# Fitting a nanobody to the helix and strand of a deaminase

The surface covered by this nanobody consisted mainly of a leucine-rich helix face and a neighbouring β-strand. It belonged to a CMP/dCMP-type deaminase domain-containing protein from the unclassified Parcubacteria group. All structures and outcomes below were predicted, and none was measured.

Target sequence: MNKNRTARDFVIDIASRSPCRIRVAAVLSDNHGIFSWGWNHPAPDGSGVHAEEHAISRANRRRLKGSRLTVFGARRKNEAPVTARPCKDFCLLLALKYGIAVIEYGTKSGTWIVEKLGYVRAR

Starting nanobody: QVQLVESGGGPVEAGGSLRLSCAASGRTFSIALMAWFRQAPGKEREFLSVLKLADGSISIADSVKGRFTMSRDPAKITVYLQMNGLKPEDTAVYYCAALARRPSGSPRVRTYEVDWGQGTQVTVSS

A model of the two together, with the target as the first chain:
């Protein structure tokens, strides 16, 4: 019996918590398992909060370096997958800022794109 | 691979200004982001700013907004960090980083490398 969900399974499940027309969820994980997650939603001031930012803001900051960020999106009305990255550089910017090692995101065709960052030692 | 060379560091009095440069060479066509970080003794490396090469947009960390600005040379892959109103707490080694796409063997996998320069020391005296 598998007692741990994969990050991909978990992110698909939690996307339903988003109230947005396009539901997006993000999960942070490492070798010890899933340690944070989030979904897009409006802030109290009416601005939008990205799923990735929500997950990072709730995370233990010590675990972000070397972690995996898994992102999934779907349409609210029919649950059809969408390509979960609205801007390629946004996730890469977050990864560089926090030292995230792997980003993966679901596509509208139901496949996954994996982006791996190799951090070379400072010289 | 991308090689990065920082310059422009050194001693400066509080309230002064410095302009750091980072020149990129090698496989520069593959660079997606260039960034500045700093590391003070005994502290973790701190993100300062990032430039997206595709559209030229820049993001600056809140801690230095209003004092530091980032720019690029339009003719070559060189980025700058203009530092004004320097304070003793700005004393650190300043690092340039480049995030660059690497070839991968799979259409579902995109591989990037983050290359770092050797750093340039900035020392702000009061």
């Amino acid at each position: 019996m598998n007692k741990n969900r994969t990050a991909r399974d978990f992110v698909i499940d939690i996307a339903s918590r988003s109230p947005c027309r396009i539901r997006v969820a993000a999960v942070l994980s490492d070798n010890h398992g899933i340690f944070s997650w989030g979904w897009n939603h409006p802030a109290p001031d009416g601005s939008g909060v990205h799923a990735e930012e929500h997950a990072i803001s709730r995370a233990n900051r010590r675990r972000l370096k070397g972690s995996r960020l898994t992102v999934f999106g779907a349409r609210r009305k029919n649950e059809a997958p969408v390509t979960a990255r609205p801007c390629k550089d946004f996730c890469l910017l977050l990864a560089l800022k926090y030292g995230i090692a792997v980003i993966e995101y679901g596509t509208k065709s139901g496949t996954w794109i994996v982006e791996k960052l190799g951090y070379v030692r400072a010289r | 691979q991308v090689q990065l060379v920082e310059s422009g560091g050194g001693p400066v009095e509080a309230g002064g200004s410095l302009r750091l440069s980072c020149a990129a060479s090698g496989r520069t066509f593959s660079i997606a982001l260039m960034a500045w970080f700093r590391q003070a003794p005994g502290k973790e490396r701190e993100f300062l700013s990032v430039l997206k090469l595709a559209d030229g947009s820049i993001s600056i960390a809140d801690s230095v907004k209003g004092r530091f600005t980032m720019s690029r040379d339009p003719a070559k892959i060189t980025v700058y960090l203009q530092m004004n109103g320097l304070k003793p707490e700005d004393t650190a080694v300043y690092y340039c980083a480049a995030l660059a796409r690497r070839p991968s063997g799979s259409p579902r996998v995109r591989t990037y490398e983050v290359d770092w320069g050797q750093g340039t020391q900035v020392t702000v005296s009061s």

Numbering runs sequentially along each chain, without an antibody scheme. Initially, the binder's CDR3 loop paired backbone to backbone with the target strand from Val114 to Val120. Binder Leu33, Phe37, Val50 and Leu99 covered the target helix at Leu92, Leu93 and Leu96. Each mutant was made from the running best, beginning with this design.

## 1. R108F and D115V

R108F with D115V was predicted to leave binding about the same, and was not kept. Binder Phe108 preserved the backbone hydrogen bond to target Val114 and added packing on target Thr111. Binder Val115 made no lasting contact, and hydrogen bonds to the backbone of target Val120 disappeared, perhaps cancelling the gain.

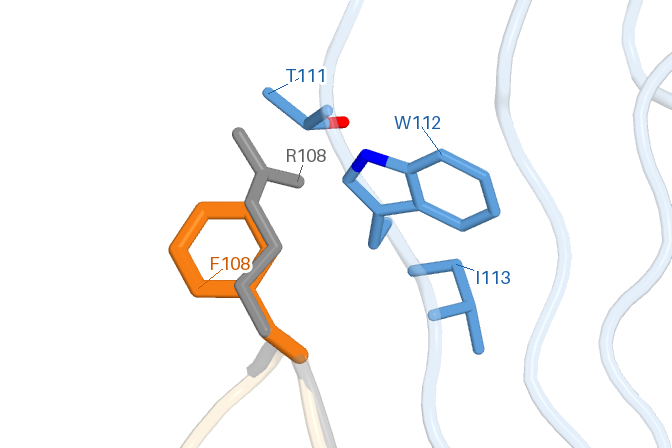
R108F beside target Thr111, Trp112 and Ile113, with the old side chain gray, the new one orange and target residues blue. In every panel, a dashed line is a polar contact in that particular model; the text goes by what most predictions agree on, which may be fewer bonds.

## 2. L99F, P107R and R108G

The L99F, P107R and R108G mutant underperformed badly in silico. Binder Leu99 had rested on target Leu92 and Leu117, but the mutant could not be placed reliably, so its contacts offered no explanation. Removing proline and adding glycine may have loosened the loop.

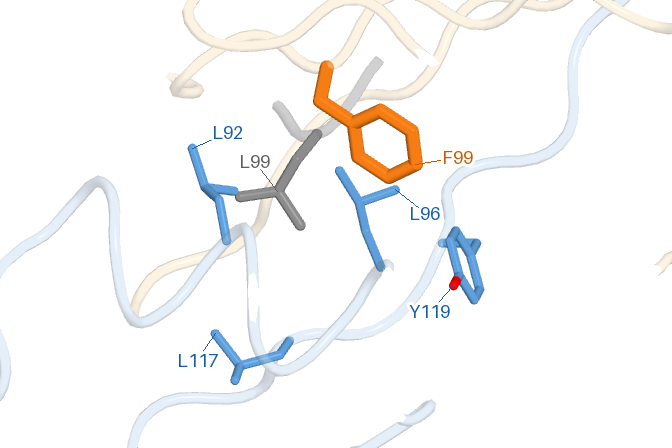
L99F with target Leu92, Leu96, Leu117 and Tyr119.

## 3. R108L, V109E and T111E

Together, R108L, V109E and T111E were level with the running best by the score, and were dropped. The pose shifted: binder residue 109 left target Lys116 for Val49, and binder Glu111 formed a salt bridge with target Arg61. A similar outcome thus concealed different contacts.

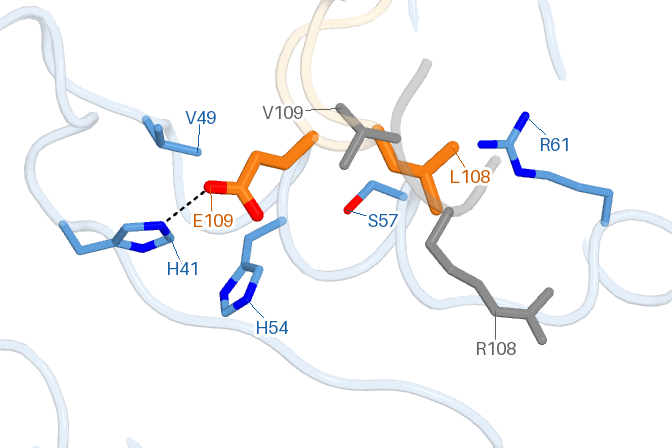
R108L and V109E near target Val49, Ser57 and Arg61, with the old binder laid onto the new pose.

## 4. A32V and R108K

A32V with R108K was predicted to improve binding and became the running best. In CDR1, binder Val32 grazed target Asp89 and Leu92, where alanine had made no lasting contact. Binder Lys108 kept the backbone bond to target Val114. Valine may have covered the helix edge better, but neither substitution was tested alone.

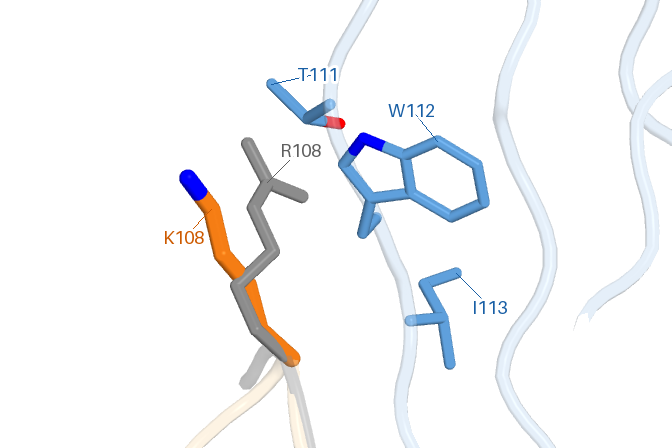
R108K beside target Thr111, Trp112 and Ile113.

## 5. K108Y and E113S

K108Y and E113S were expected to leave affinity essentially unchanged, so the running best stood. Binder Tyr108 made the same backbone bond as lysine. The short binder Ser113 gave up glutamate's packing on target Val120 and only brushed target Gly118.

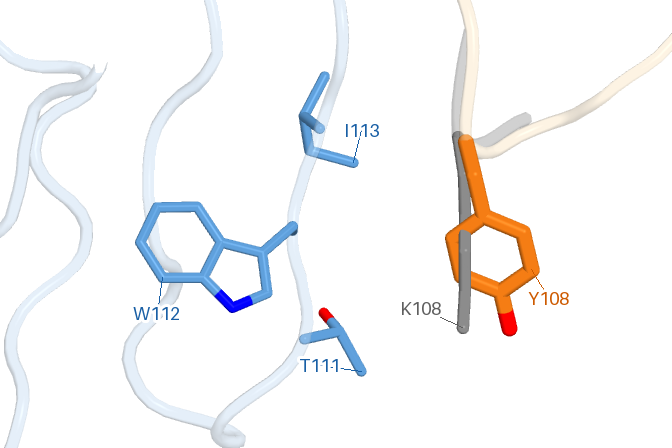
K108Y beside target Thr111, Trp112 and Ile113.

## 6. V50Y, L99W and K108M

By the score, the combination of V50Y, L99W and K108M was far inferior. Binder Tyr50 reached target Leu96 as well as Leu93, binder Trp99 hydrogen-bonded to the backbone of target Leu117, and binder Met108 met target Thr111. However, binder Leu33, Phe47 and Lys52 each lost a helix contact, suggesting that the bulky rings displaced their neighbours.

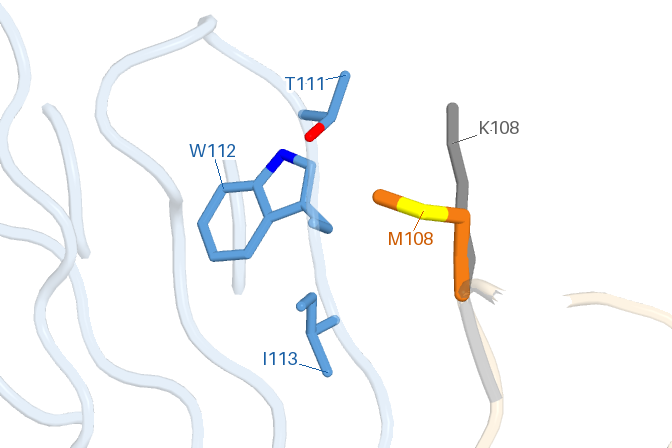
K108M beside target Thr111, Trp112 and Ile113.

## 7. E113S and V114S

Pairing E113S with V114S was expected to reduce affinity sharply. Binder Val114 had packed against target Leu96 and Tyr119 while bonding to the backbone of target Gly118 and Val120. In a shifted pose, both serines lay by target Phe90 instead. Since E113S was tolerated in mutant 5, losing the valine that bridged helix and strand was the likelier cause.

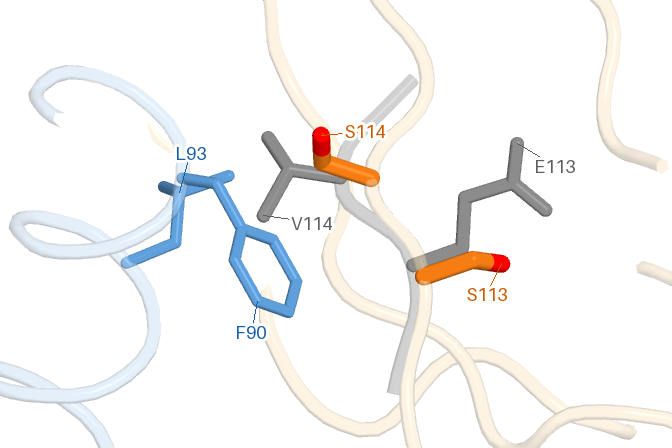
V114S and E113S near target Phe90 and Leu93, with the old binder laid onto the new pose.

## 8. R110D, T111W and E113D

R110D, T111W and E113D were predicted to impair binding severely. Binder Arg110 had formed a salt bridge with target Glu115, hydrogen-bonded to target Tyr105 and lain against target Ile113. Aspartate kept the backbone bonds but lost these interactions and set a negative charge beside that glutamate, a plausible reason for the decline. The pose shifted, with binder Trp111 against target Lys116 and binder Asp113 off target Val120.

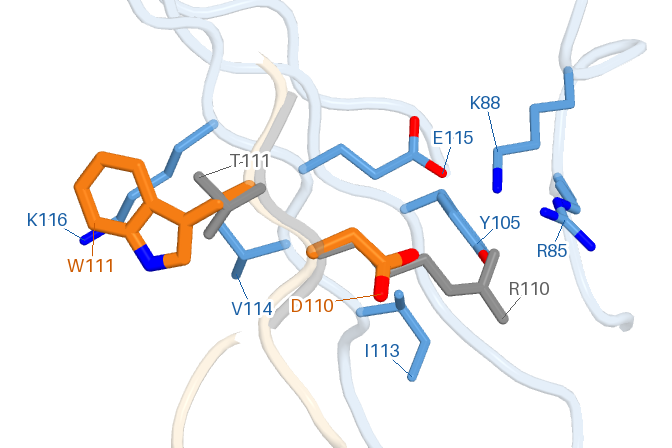
R110D and T111W with target Tyr105, Ile113, Glu115 and Lys116.

## 9. K108Y and E113R

The K108Y and E113R mutant outperformed the running best in silico and replaced it. Binder Tyr108 added packing on target Thr111, while binder Arg113 maintained contact with target Val120. Mutant 5 differed only in having serine at 113, so arginine was preferable in this setting, perhaps because its long side chain could reach the valine.

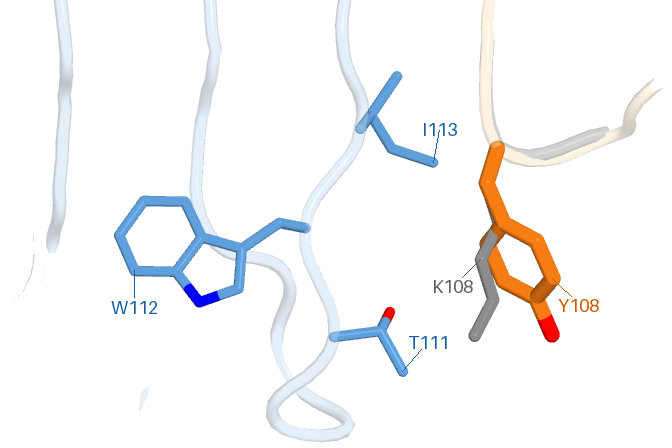
K108Y beside target Thr111, Trp112 and Ile113.

## 10. L99I, V109A and D115Y

With L99I, V109A and D115Y, the design was inferior by the score. Binder Ile99 traded target Leu117 for Leu92, binder Ala109 no longer reached target Lys116, and binder Leu33 lost target Leu96. New packing along the helix, and between binder Tyr115 and target Val120, apparently did not compensate.

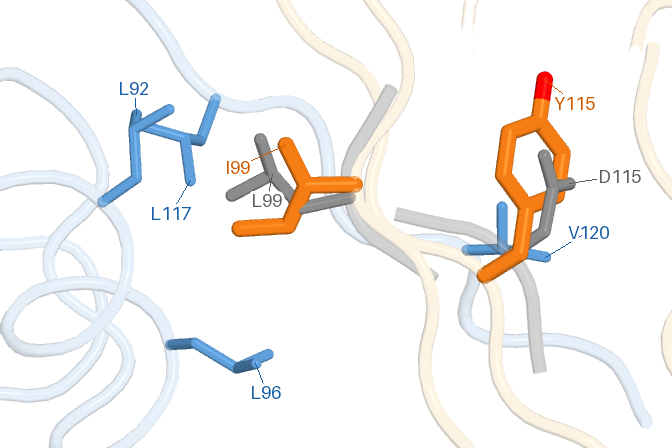
L99I and D115Y with target Leu92, Leu96, Leu117 and Val120.

## 11. Y108D, Y112H and D115W

Y108D, Y112H and D115W were together expected to reduce affinity. The backbone bonds survived, but binder Asp108 lost packing on target Thr111, as did binder His112 on target Glu115, despite still hydrogen-bonding to it. These smaller, more polar side chains may have cost more than was gained by binder Trp115 meeting target Val120 and binder Lys52 forming a salt bridge with target Asp89.

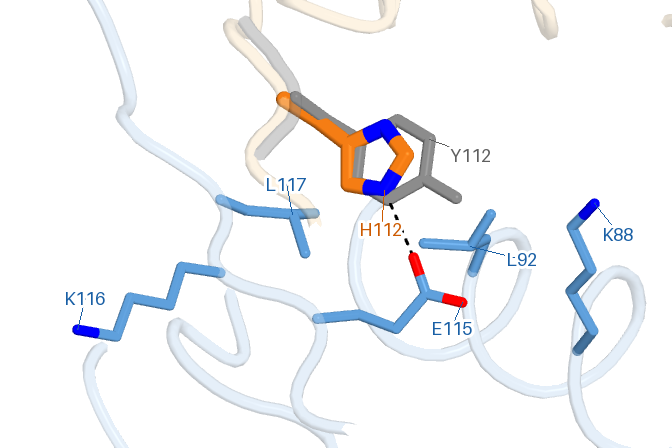
Y112H with target Leu92, Glu115 and Leu117.

## 12. K52Y, P107V and V114Y

The mutant carrying K52Y, P107V and V114Y greatly underperformed in silico. Binder Lys52 and Pro107 had made only glancing contacts, whereas binder Val114 had sat against target Leu96 and Tyr119. Tyrosine may have been too large there, although no dependable pose emerged to support this.

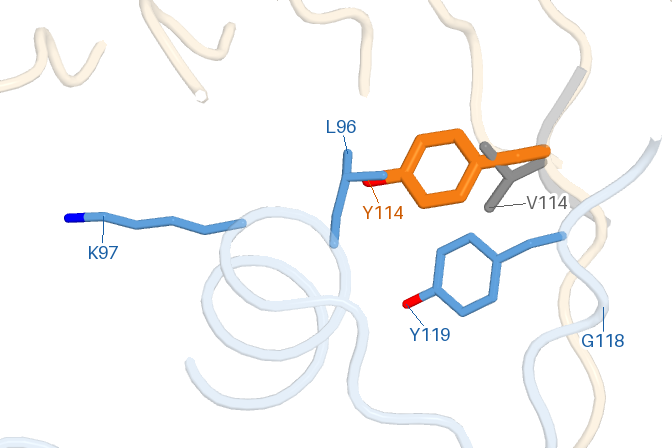
V114Y near target Leu96 and Tyr119, with the mutant laid onto the earlier design's pose.

## 13. Y108F, Y112D and D115Y

Combining Y108F, Y112D and D115Y was predicted to impair binding greatly. Binder Tyr112 had covered target Leu92 and Leu117, a nonpolar patch that probably disfavoured a carboxylate. The nanobody adopted a different pose, with its Asp112 against target Leu94 and salt-bridged to target Lys97. Neither new aromatic residue held a contact.

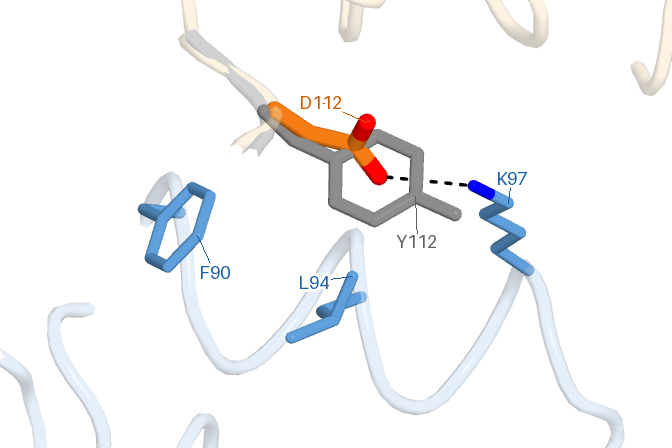
Y112D near target Phe90, Leu94 and Lys97, with the old binder laid onto the new pose.

## 14. V109E and T111E

V109E and T111E roughly matched the running best in silico and were not retained. Binder Glu109 lost valine's packing on target Lys116, and binder Glu111 merely skimmed that lysine, as threonine had. The nearby opposite charge produced no salt bridge.

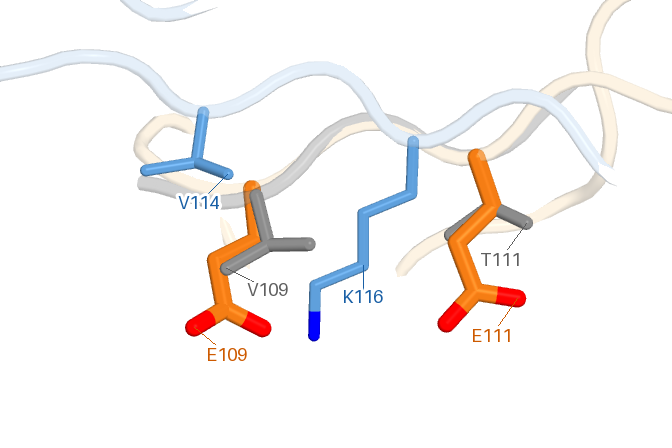
V109E and T111E with target Val114 and Lys116.

## 15. T111I and R113E

For T111I with R113E, predicted binding hardly changed, and the running best remained. Binder Ile111 only grazed target Lys116, while binder Glu113 rested on target Gly118 instead of Val120. A positive charge at 113 therefore seemed dispensable, at least alongside this isoleucine.

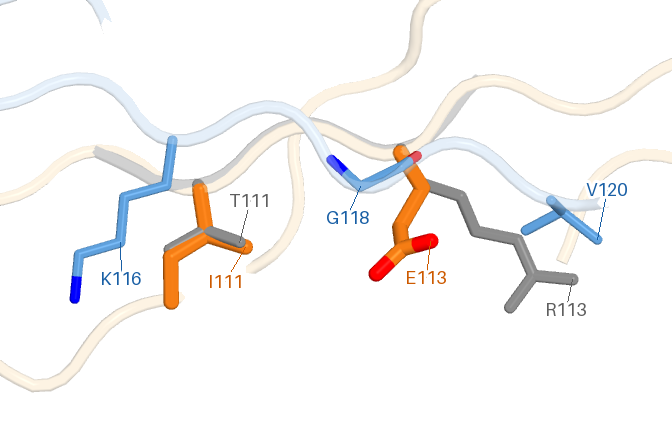
R113E and T111I with target Lys116, Gly118 and Val120.

## 16. R102L, T111Y and Y112F

R102L, T111Y and Y112F were expected to enhance affinity, and all were kept. Binder Tyr111 took over the packing on target Lys116 from binder Val109. Binder Phe112 lost the hydrogen bond to target Glu115 but retained tyrosine's packing and backbone bonds, suggesting that the ring mattered more than the hydroxyl. Binder residue 102 had no stable contact before or after, though its contribution could not be separated from the others.

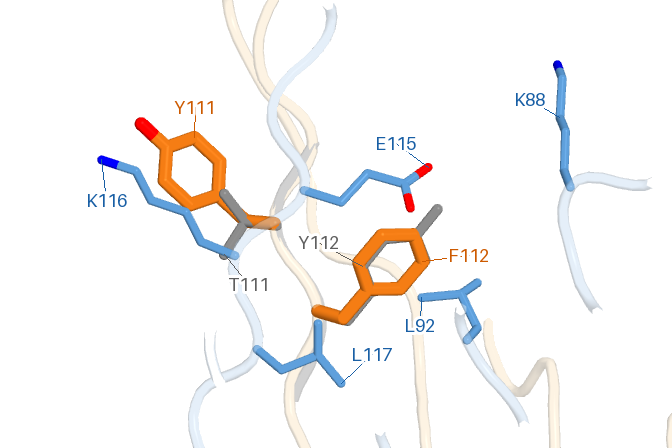
Y112F and T111Y with target Leu92, Glu115, Lys116 and Leu117.

## What the target wants from a binder

Mutant 16 was the overall best, far superior to the start by the score, with a confidently predicted interface. It carried A32V, R102L, R108Y, T111Y, Y112F and E113R.

Final nanobody: QVQLVESGGGPVEAGGSLRLSCAASGRTFSIVLMAWFRQAPGKEREFLSVLKLADGSISIADSVKGRFTMSRDPAKITVYLQMNGLKPEDTAVYYCAALARLPSGSPYVRYFRVDWGQGTQVTVSS

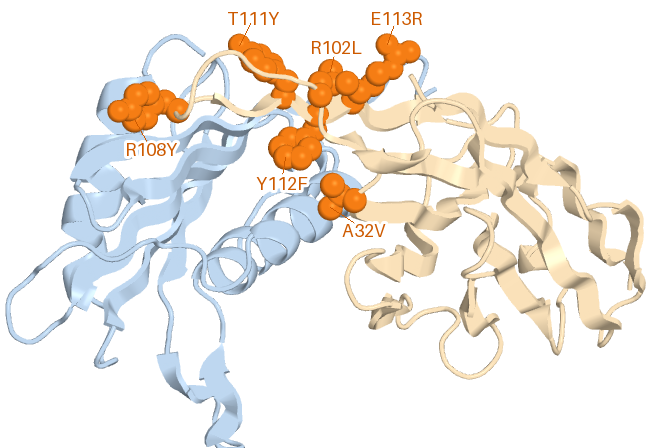
The final complex, with the target pale blue, the binder pale orange and side chains that differ from the start as orange spheres.

The predictions favoured a CDR3 that paired with the target strand through the backbone of binder positions 108, 110, 112 and 114. The preferred side chains were arginine at 110 for target Glu115 and Tyr105, phenylalanine or tyrosine at 112 for target Leu92 and Leu117, and a compact valine at 114 for target Leu96 and Tyr119. Binder Leu33, Val50 and Leu99 supplied moderately sized nonpolar cover for the helix, supported by framework Phe37 and Phe47.

Binder positions 108, 109, 111 and 113 were more permissive, with the best design placing tyrosines at 108 and 111 and a long side chain at 113. The predictions disfavoured mutants with aspartate at binder 110 or 112, serine or tyrosine at 114, or bulky rings at 50 and 99. Because substitutions always came in groups, these preferences remain inferences.